Designing a minibinder against HicB

The target is a protein from Gammaproteobacteria annotated as pilus assembly protein HicB, and the sequence shown may be just one domain of it. Its binding site spans strands, loops and one face of a helix, offering nonpolar side chains, exposed backbone and charged groups.

Target sequence: MKDSDRYHKWVEWSDEDQVYVGKCPDLITGIHGGDPVALYSELCAVVEDVIIHFQAEARSLPAAKVRPMREVA

Starting binder, 88 residues: SLETFLRNLEEQRRKVEGGKFLLPEGIYYEILRILDEVEDVIRSASSVEDAKRRLRELIREKSDEMYKEFPENQVNYFIMVVLQVMKN

Backbone model:
């Protein structure tokens, strides 16, 4: 399991911006993109890079506080 | 290569200016200012390794200051933007 797997990541449509938004609120704000599949891949790569940076600086990773709206038993 | 870093930097600048990133106004201007400093580091570096070392130091110094003023996920976003410059 990668450390990045601990953080909930998703892509959603933004009616306000008329574009898809990739989010990972525990680590970064969001990124825009026109292709939701490509955007999710980009989001995952960005999150990985941030985590590697924290590890290189010997910083503790932020808590994974954001969860999906539903729980799985 | 340093030429790759400069191309990556221009791409990141265009993304920031073009609204690719969800950035509140305050940190938006700070990121743009720091990208100018990133360019200066790349253009003055003696090697790729020199540039990487100096950019990592820049990231640490700027992020430590920014954590005092901005939410953590906004500062981490700045870190991501600069890290993208050094890819490949």
């Amino acid at each position: 399991m990668k450390d990045s797997d601990r953080y909930h990541k998703w892509v959603e449509w933004s009616d306000e911006d008329q574009v898809y938004v990739g989010k990972c609120p525990d680590l970064i704000t969001g990124i825009h993109g026109g292709d939701p599949v490509a955007l999710y891949s980009e989001l995952c790569a960005v999150v990985e890079d941030v985590i590697i940076h924290f590890q290189a600086e010997a910083r503790s990773l932020p808590a994974a506080k954001v969860r999906p709206m539903r729980e799985v038993a | 290569s340093l030429e790759t870093f400069l191309r990556n930097l221009e791409e990141q600048r265009r993304k920031v200016e073009g609204g690719k990133f969800l950035l509140p106004e305050g940190i938006y201007y700070e990121i743009l200012r720091i990208l100018d400093e990133v360019e200066d580091v790349i253009r003055s570096a003696s090697s790729v390794e020199d540039a990487k070392r100096r950019l990592r130091e820049l990231i640490r110094e700027k992020s430590d200051e920014m954590y005092k003023e901005f939410p953590e996920n906004q500062v981490n976003y700045f870190i991501m933007v600069v890290l993208q410059v050094m890819k490949n």

Every structure and binding outcome here is a computer prediction, and none has been measured.

At the start, the binder's first helix lies against the target's Thr29 to His32. Its third helix reaches the target's Arg59, while its fourth runs from the loop around Leu27 to the helix bearing Val46, Asp49, Val50, His53 and Phe54. Each design makes one change to the current lead, which is initially the starting binder.

1. What is changing the binder's Ser44 to Gly likely to do to binding? Likely nothing. This position in the second helix has no steady target contact with either residue. Glycine can loosen a helix, but no cost shows here, and the starting binder remains the current lead.

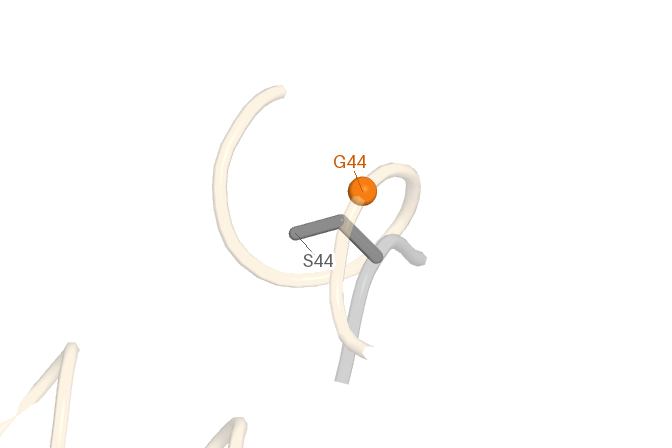
Ser44 to Gly, with no target residue near enough to draw; close-ups show the old side chain in gray, the new in orange and target residues in blue. Each close-up shows one of several predicted models, with close polar atoms joined by dashes; the text goes by what most predictions agree on, which may be fewer bonds.

2. Does changing the binder's Glu17 to Lys compromise predicted binding relative to the current lead? No, it is a large improvement. Neither side chain, in the first helix, holds a steady contact with the target, but the neighbors shift. The binder's Phe21 now rests on the target's Asp17, Val19 and Val21, while the binder's Lys20 gives up its hydrogen bonds to His32 and its salt bridge with Glu42. The charge reversal may act indirectly, by reseating this helix beside an acidic part of the target. Lys17 is carried forward.

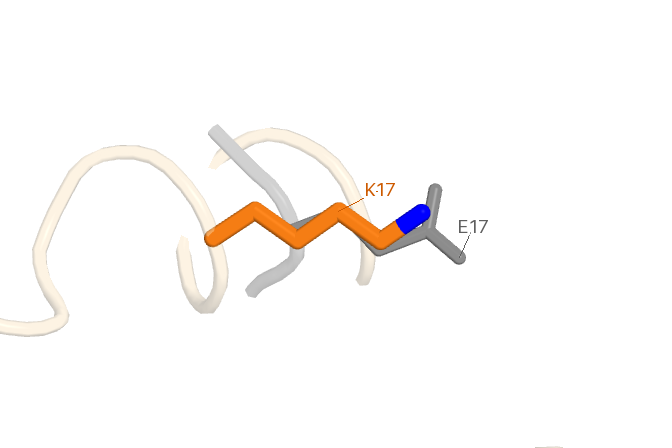
Glu17 to Lys, with no target residue close enough to be shown.

3. Does changing the binder's Phe21 to Tyr reduce predicted binding to the target? Yes, it reduces it sharply. Phenylalanine, in the first helix, lies against the target's Asp17, Val19, Val21 and His32, whereas tyrosine lies against Ile31. The binder's Lys20 returns to its original partners, and Asn73 and Gln74 lose hold of the target's Thr29. The added hydroxyl may not fit where the ring sat, pushing the helix back toward its starting arrangement. Phe21 stays.

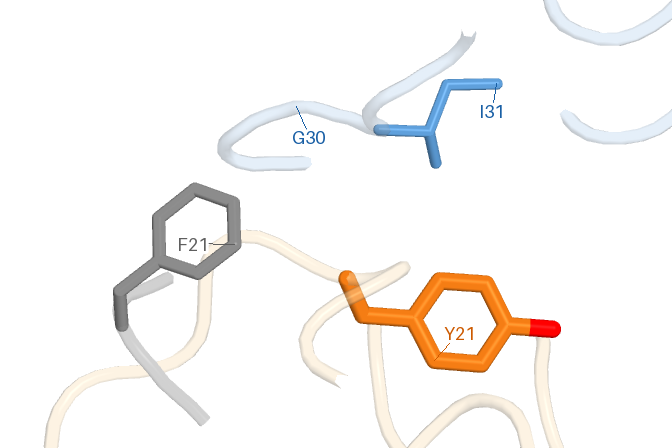
Phe21 to Tyr beside the target's Gly30 and Ile31, with the old binder overlaid on the new pose.

4. What is changing the binder's Ile79 to Gln likely to do to binding? Likely diminish it greatly. Isoleucine, in the fourth helix, presses against the target's His53. With glutamine the complex has no reliable predicted arrangement, so new contacts cannot be read. A neutral amide may give up the nonpolar fit while offering little in return. Ile79 stays.

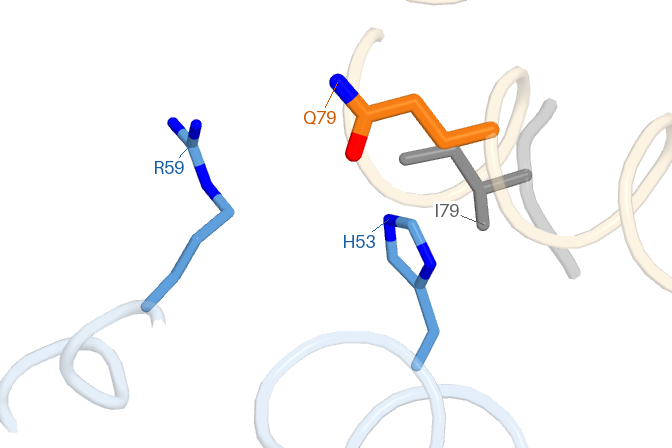
Ile79 to Gln, with the target's His53 and Arg59.

5. Does changing the binder's Arg60 to Gln compromise predicted binding relative to the current lead? Yes, it compromises it severely. Arginine reaches from the third helix to form a salt bridge with the target's Glu57. Glutamine is shorter and uncharged, and the binder's placement becomes uncertain. This suggests that the charge pair helps anchor this edge of the interface, and Arg60 stays.

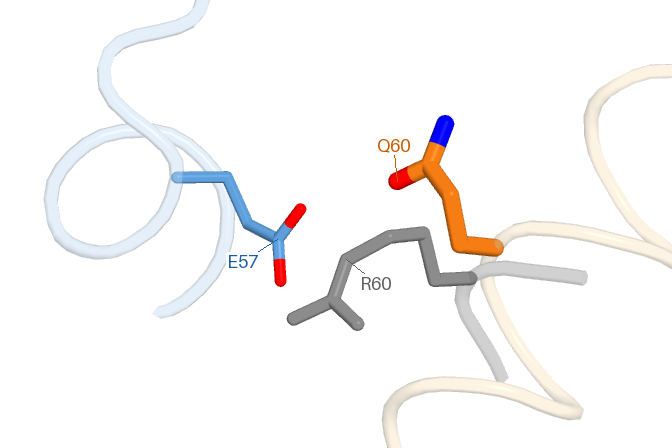
Arg60 to Gln, with the target's Glu57.

6. Does changing the binder's Glu10 to Arg reduce predicted binding to the target? No, it increases it. Neither residue at this first-helix position touches the target steadily, and the only contact difference is that the binder's Met80 leaves the target's Ile31. That does not explain the gain, though extra positive charge may suit a target rich in acidic residues. Arg10 joins Lys17 in the current lead.

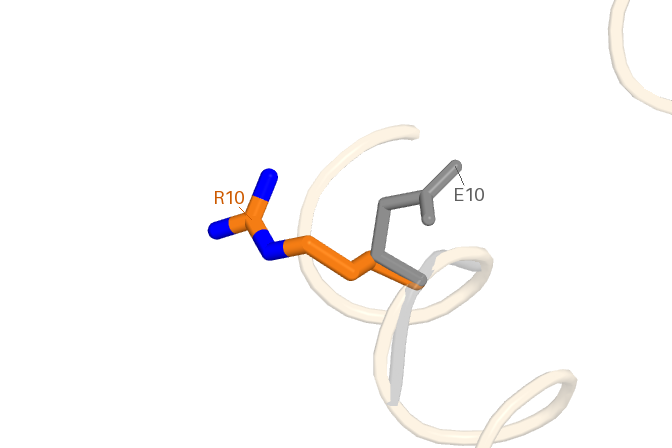
Glu10 to Arg, with no target residue within drawing range.

7. What is changing the binder's Glu65 to Gly likely to do to binding? Likely nothing. This third-helix position has no lasting target contact before or after, although the binder's Met80 regains the target's Ile31. Evidently, removing a negative charge does not help everywhere. The current lead stands.

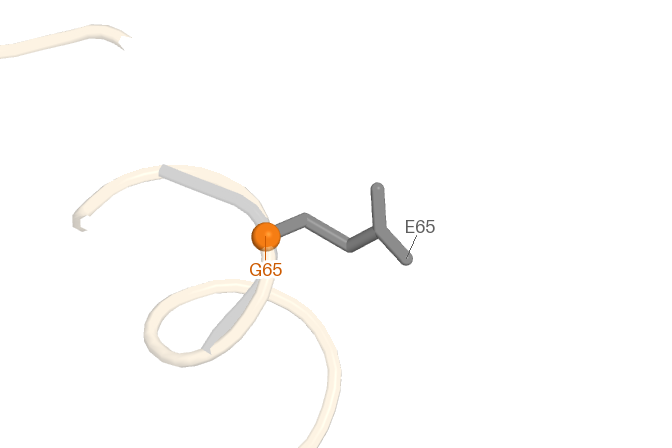
Glu65 to Gly, with no target residue near enough to appear.

8. Does changing the binder's Leu22 to Glu compromise predicted binding relative to the current lead? Yes, it compromises it. Leucine, in the first helix, covers the target's Val21, Gly30, Ile31 and His32. Glutamate keeps Val21 and Gly30 and adds a backbone hydrogen bond to Thr29, but brings its negative charge near the target's Asp17. The neighboring binder residue Phe21 also loses Val19, Val21 and His32. Repulsion and poorer nonpolar cover probably both contribute, and Leu22 stays.

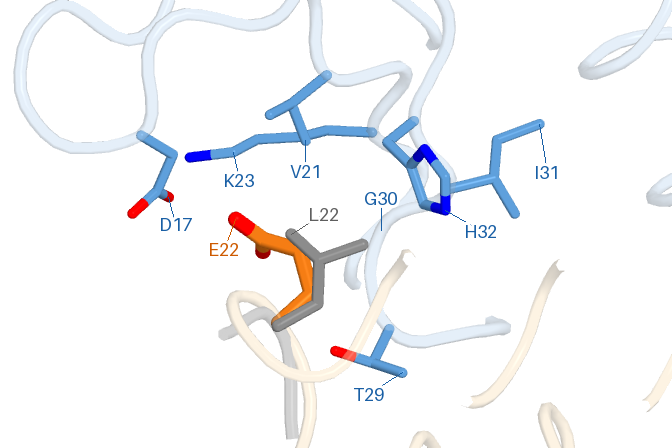
Leu22 to Glu, among the target's Asp17, Val21, Lys23, Thr29, Gly30, Ile31 and His32.

9. Does changing the binder's Ser44 to Gly, now alongside Arg10 and Lys17, reduce predicted binding to the target? No, binding holds. As before, this second-helix position makes no stable contact with either residue. The current lead keeps its serine.

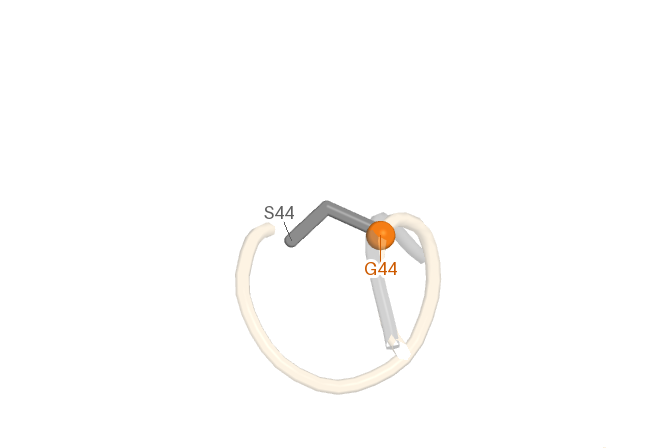
Ser44 to Gly, again with no target residue close enough to draw.

10. What is changing the binder's Phe5 to Leu likely to do to binding? Likely nothing. This position near the start of the first helix does not engage the target in either form. One nonpolar side chain seems to serve about as well as the other, and Phe5 stays.

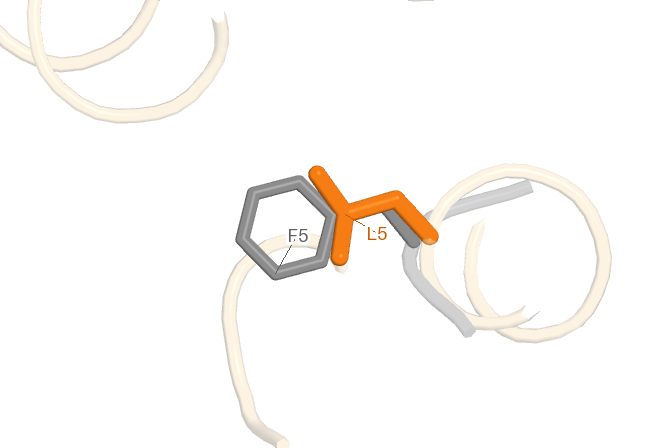
Phe5 to Leu, with no target residue near enough to be shown.

11. Does changing the binder's Asn73 to Thr compromise predicted binding relative to the current lead? No, it matches it. Asparagine, in the fourth helix, hydrogen bonds to the backbone of the target's Pro25. Threonine loses that bond but gains contact with Leu27, and it keeps both the contact with Ile28 and the backbone-to-backbone bond with Thr29. The Pro25 bond therefore looks replaceable. With no gain, Asn73 stays.

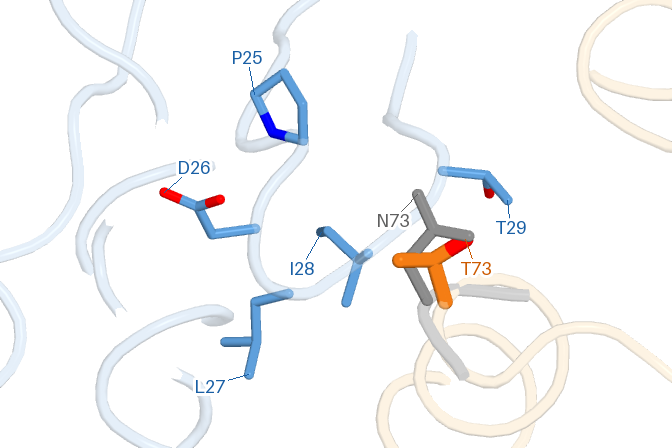
Asn73 to Thr, beside the target's Pro25, Asp26, Leu27, Ile28 and Thr29.

12. Does changing the binder's Glu72 to Leu reduce predicted binding to the target? No, binding holds. Glutamate, in the fourth helix, only grazes the target's Leu27, Phe54 and Pro62, while leucine settles against Pro62. Nearby, the target's Arg59 trades its contacts with the binder's Tyr67 for a salt bridge with the binder's Asp64. The gains and losses may cancel, and the current lead stands.

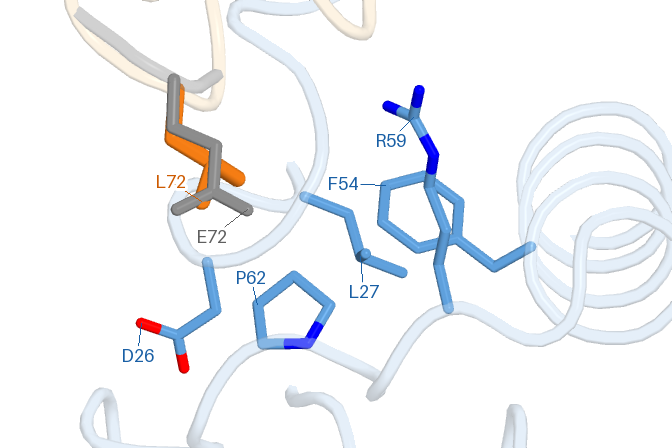
Glu72 to Leu, with the target's Asp26, Leu27, Phe54, Arg59 and Pro62.

13. What is changing the binder's Asn76 to Lys likely to do to binding? Likely diminish it greatly. Asparagine, in the fourth helix, hydrogen bonds to the backbone of the target's Leu27 and rests on Phe54. Lysine touches Leu27, Phe54 and Pro62 but loses the bond. The binder's Asn73 also lets go of Pro25, and Tyr67 of Arg59, but similar losses were tolerated in the two preceding designs. The likelier cause is replacing a compact hydrogen-bonding group with a long, charged one in nonpolar surroundings. Asn76 stays.

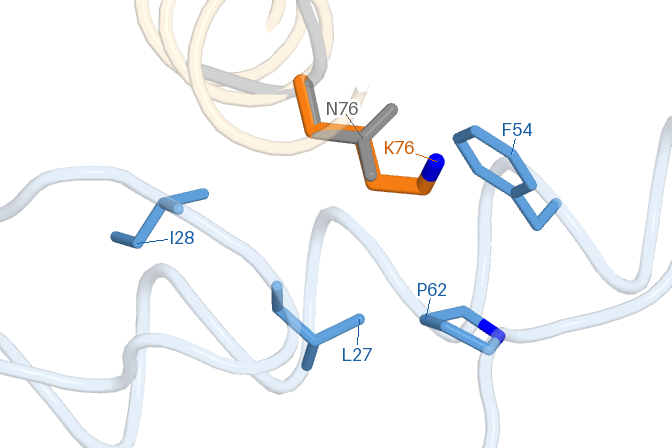
Asn76 to Lys, with the target's Leu27, Ile28, Phe54 and Pro62.

14. Does changing the binder's Tyr67 to Arg compromise predicted binding relative to the current lead? No, it matches it. Tyrosine, in the third helix, lies against the target's Arg59 and hydrogen bonds to it. Arginine still lies there, but loses the bond and sets like charges close together. A salt bridge from the binder's Asp64 to Arg59 appears and may offset this. Tyr67 stays.

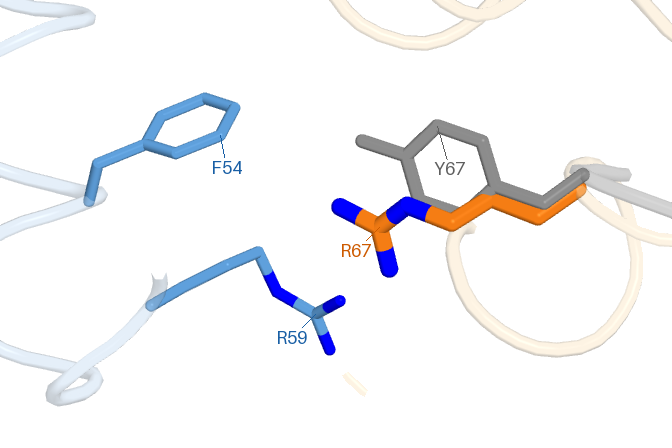
Tyr67 to Arg, with the target's Phe54 and Arg59.

15. Does changing the binder's Pro24 to Glu reduce predicted binding to the target? No, it increases it. Neither residue, in the loop after the first helix, contacts the target steadily. However, the binder's Leu22 gains a backbone hydrogen bond to the target's Thr29 while leaving Val21, and the binder's Asn73 and Tyr77 close onto Thr29 too. Removing the rigid proline may let the binder settle around this residue. Glu24 is carried forward.

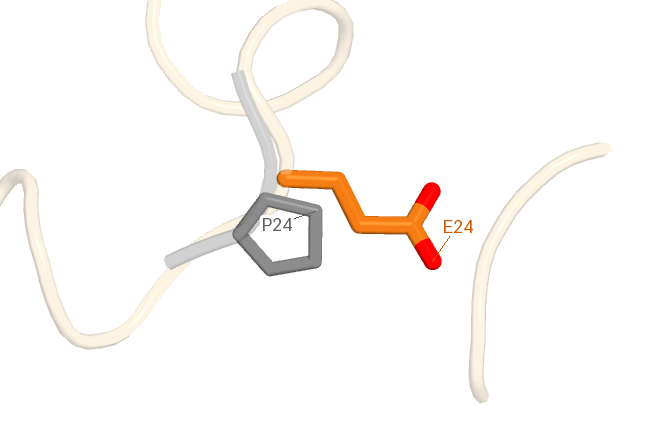
Pro24 to Glu, with no target residue close enough to appear.

16. What is changing the binder's Phe21 to Ser likely to do to binding? Likely nothing. Serine gives up the ring's contacts with the target's Val19, Val21 and His32, but hydrogen bonds to Asp17, which may compensate. An aromatic ring thus seems dispensable here, and tyrosine's cost in an earlier lead more plausibly came from its size than from polarity alone. The current lead keeps Phe21.

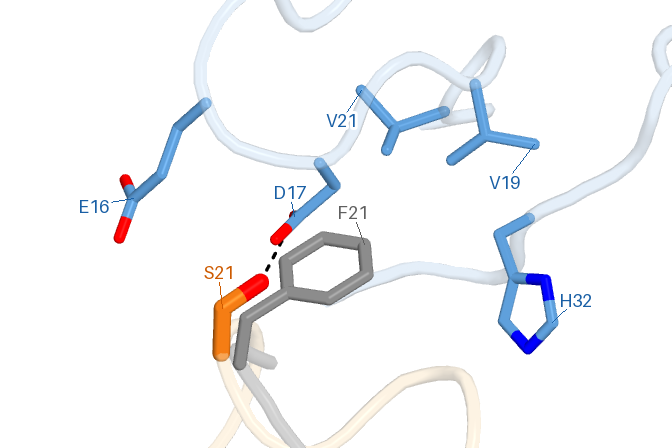
Phe21 to Ser, with the target's Glu16, Asp17, Val19, Val21 and His32.

17. Does changing the binder's Ile79 to Glu compromise predicted binding relative to the current lead? No, it matches it. Glutamate replaces the nonpolar contact on the target's His53 with a hydrogen bond and forms a salt bridge with Arg59, although it sits near the like charge of Glu57. Glutamine cannot make that salt bridge, which may explain their different outcomes, though they were tried in different leads. Ile79 stays.

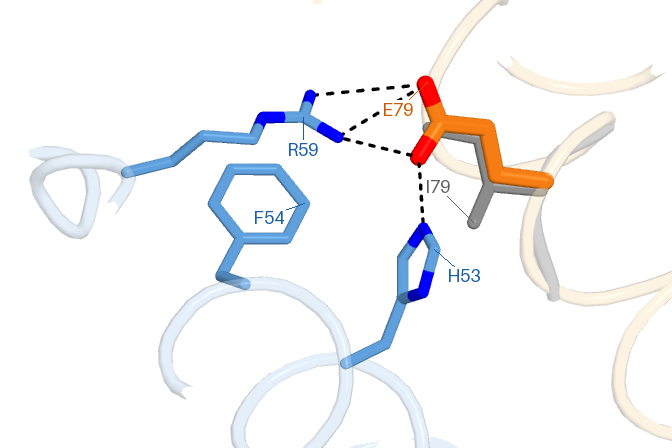
Ile79 to Glu, with the target's His53, Phe54 and Arg59.

The best design overall is design 15, which combines Glu10 to Arg, Glu17 to Lys and Pro24 to Glu. It is predicted to bind far better than the starting binder, and its interface is modelled with confidence.

Final binder: SLETFLRNLREQRRKVKGGKFLLEEGIYYEILRILDEVEDVIRSASSVEDAKRRLRELIREKSDEMYKEFPENQVNYFIMVVLQVMKN

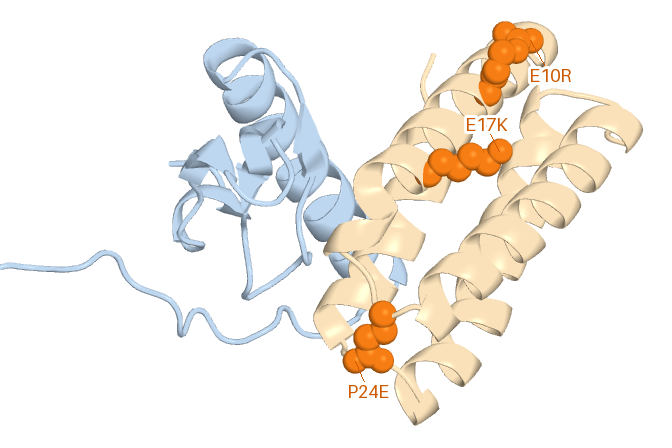
The final complex, with the target in pale blue, the binder in pale orange and the side chains that differ from the start as orange spheres.

What does this target want from a binder? The predictions favor an arginine at binder position 60 to pair with the target's Glu57, an asparagine at 76 to bond with the Leu27 backbone, and a nonpolar leucine at 22 over Gly30 and Ile31. Position 79, beside His53, accepts isoleucine or a glutamate that reaches Arg59. Position 21 accepts phenylalanine or a small serine that bonds to Asp17. Positions 67, 72 and 73 also allow some variation.

The final model has further contacts that no change tested. The binder's Tyr77 covers the target's Thr29 and Gly30, Met80 and Leu83 lie on the helix face around Val50, Gln84 and Lys87 meet Asp49, and Lys15 pairs with Glu42.

The predictions disfavor tyrosine at binder position 21, glutamate at 22, glutamine at 60 or 79, and lysine at 76. Every predicted gain comes from a position with no steady target contact, so the residues just outside the interface deserve attention too: here the predictions favor positive side chains at 10 and 17, and glutamate over proline at 24.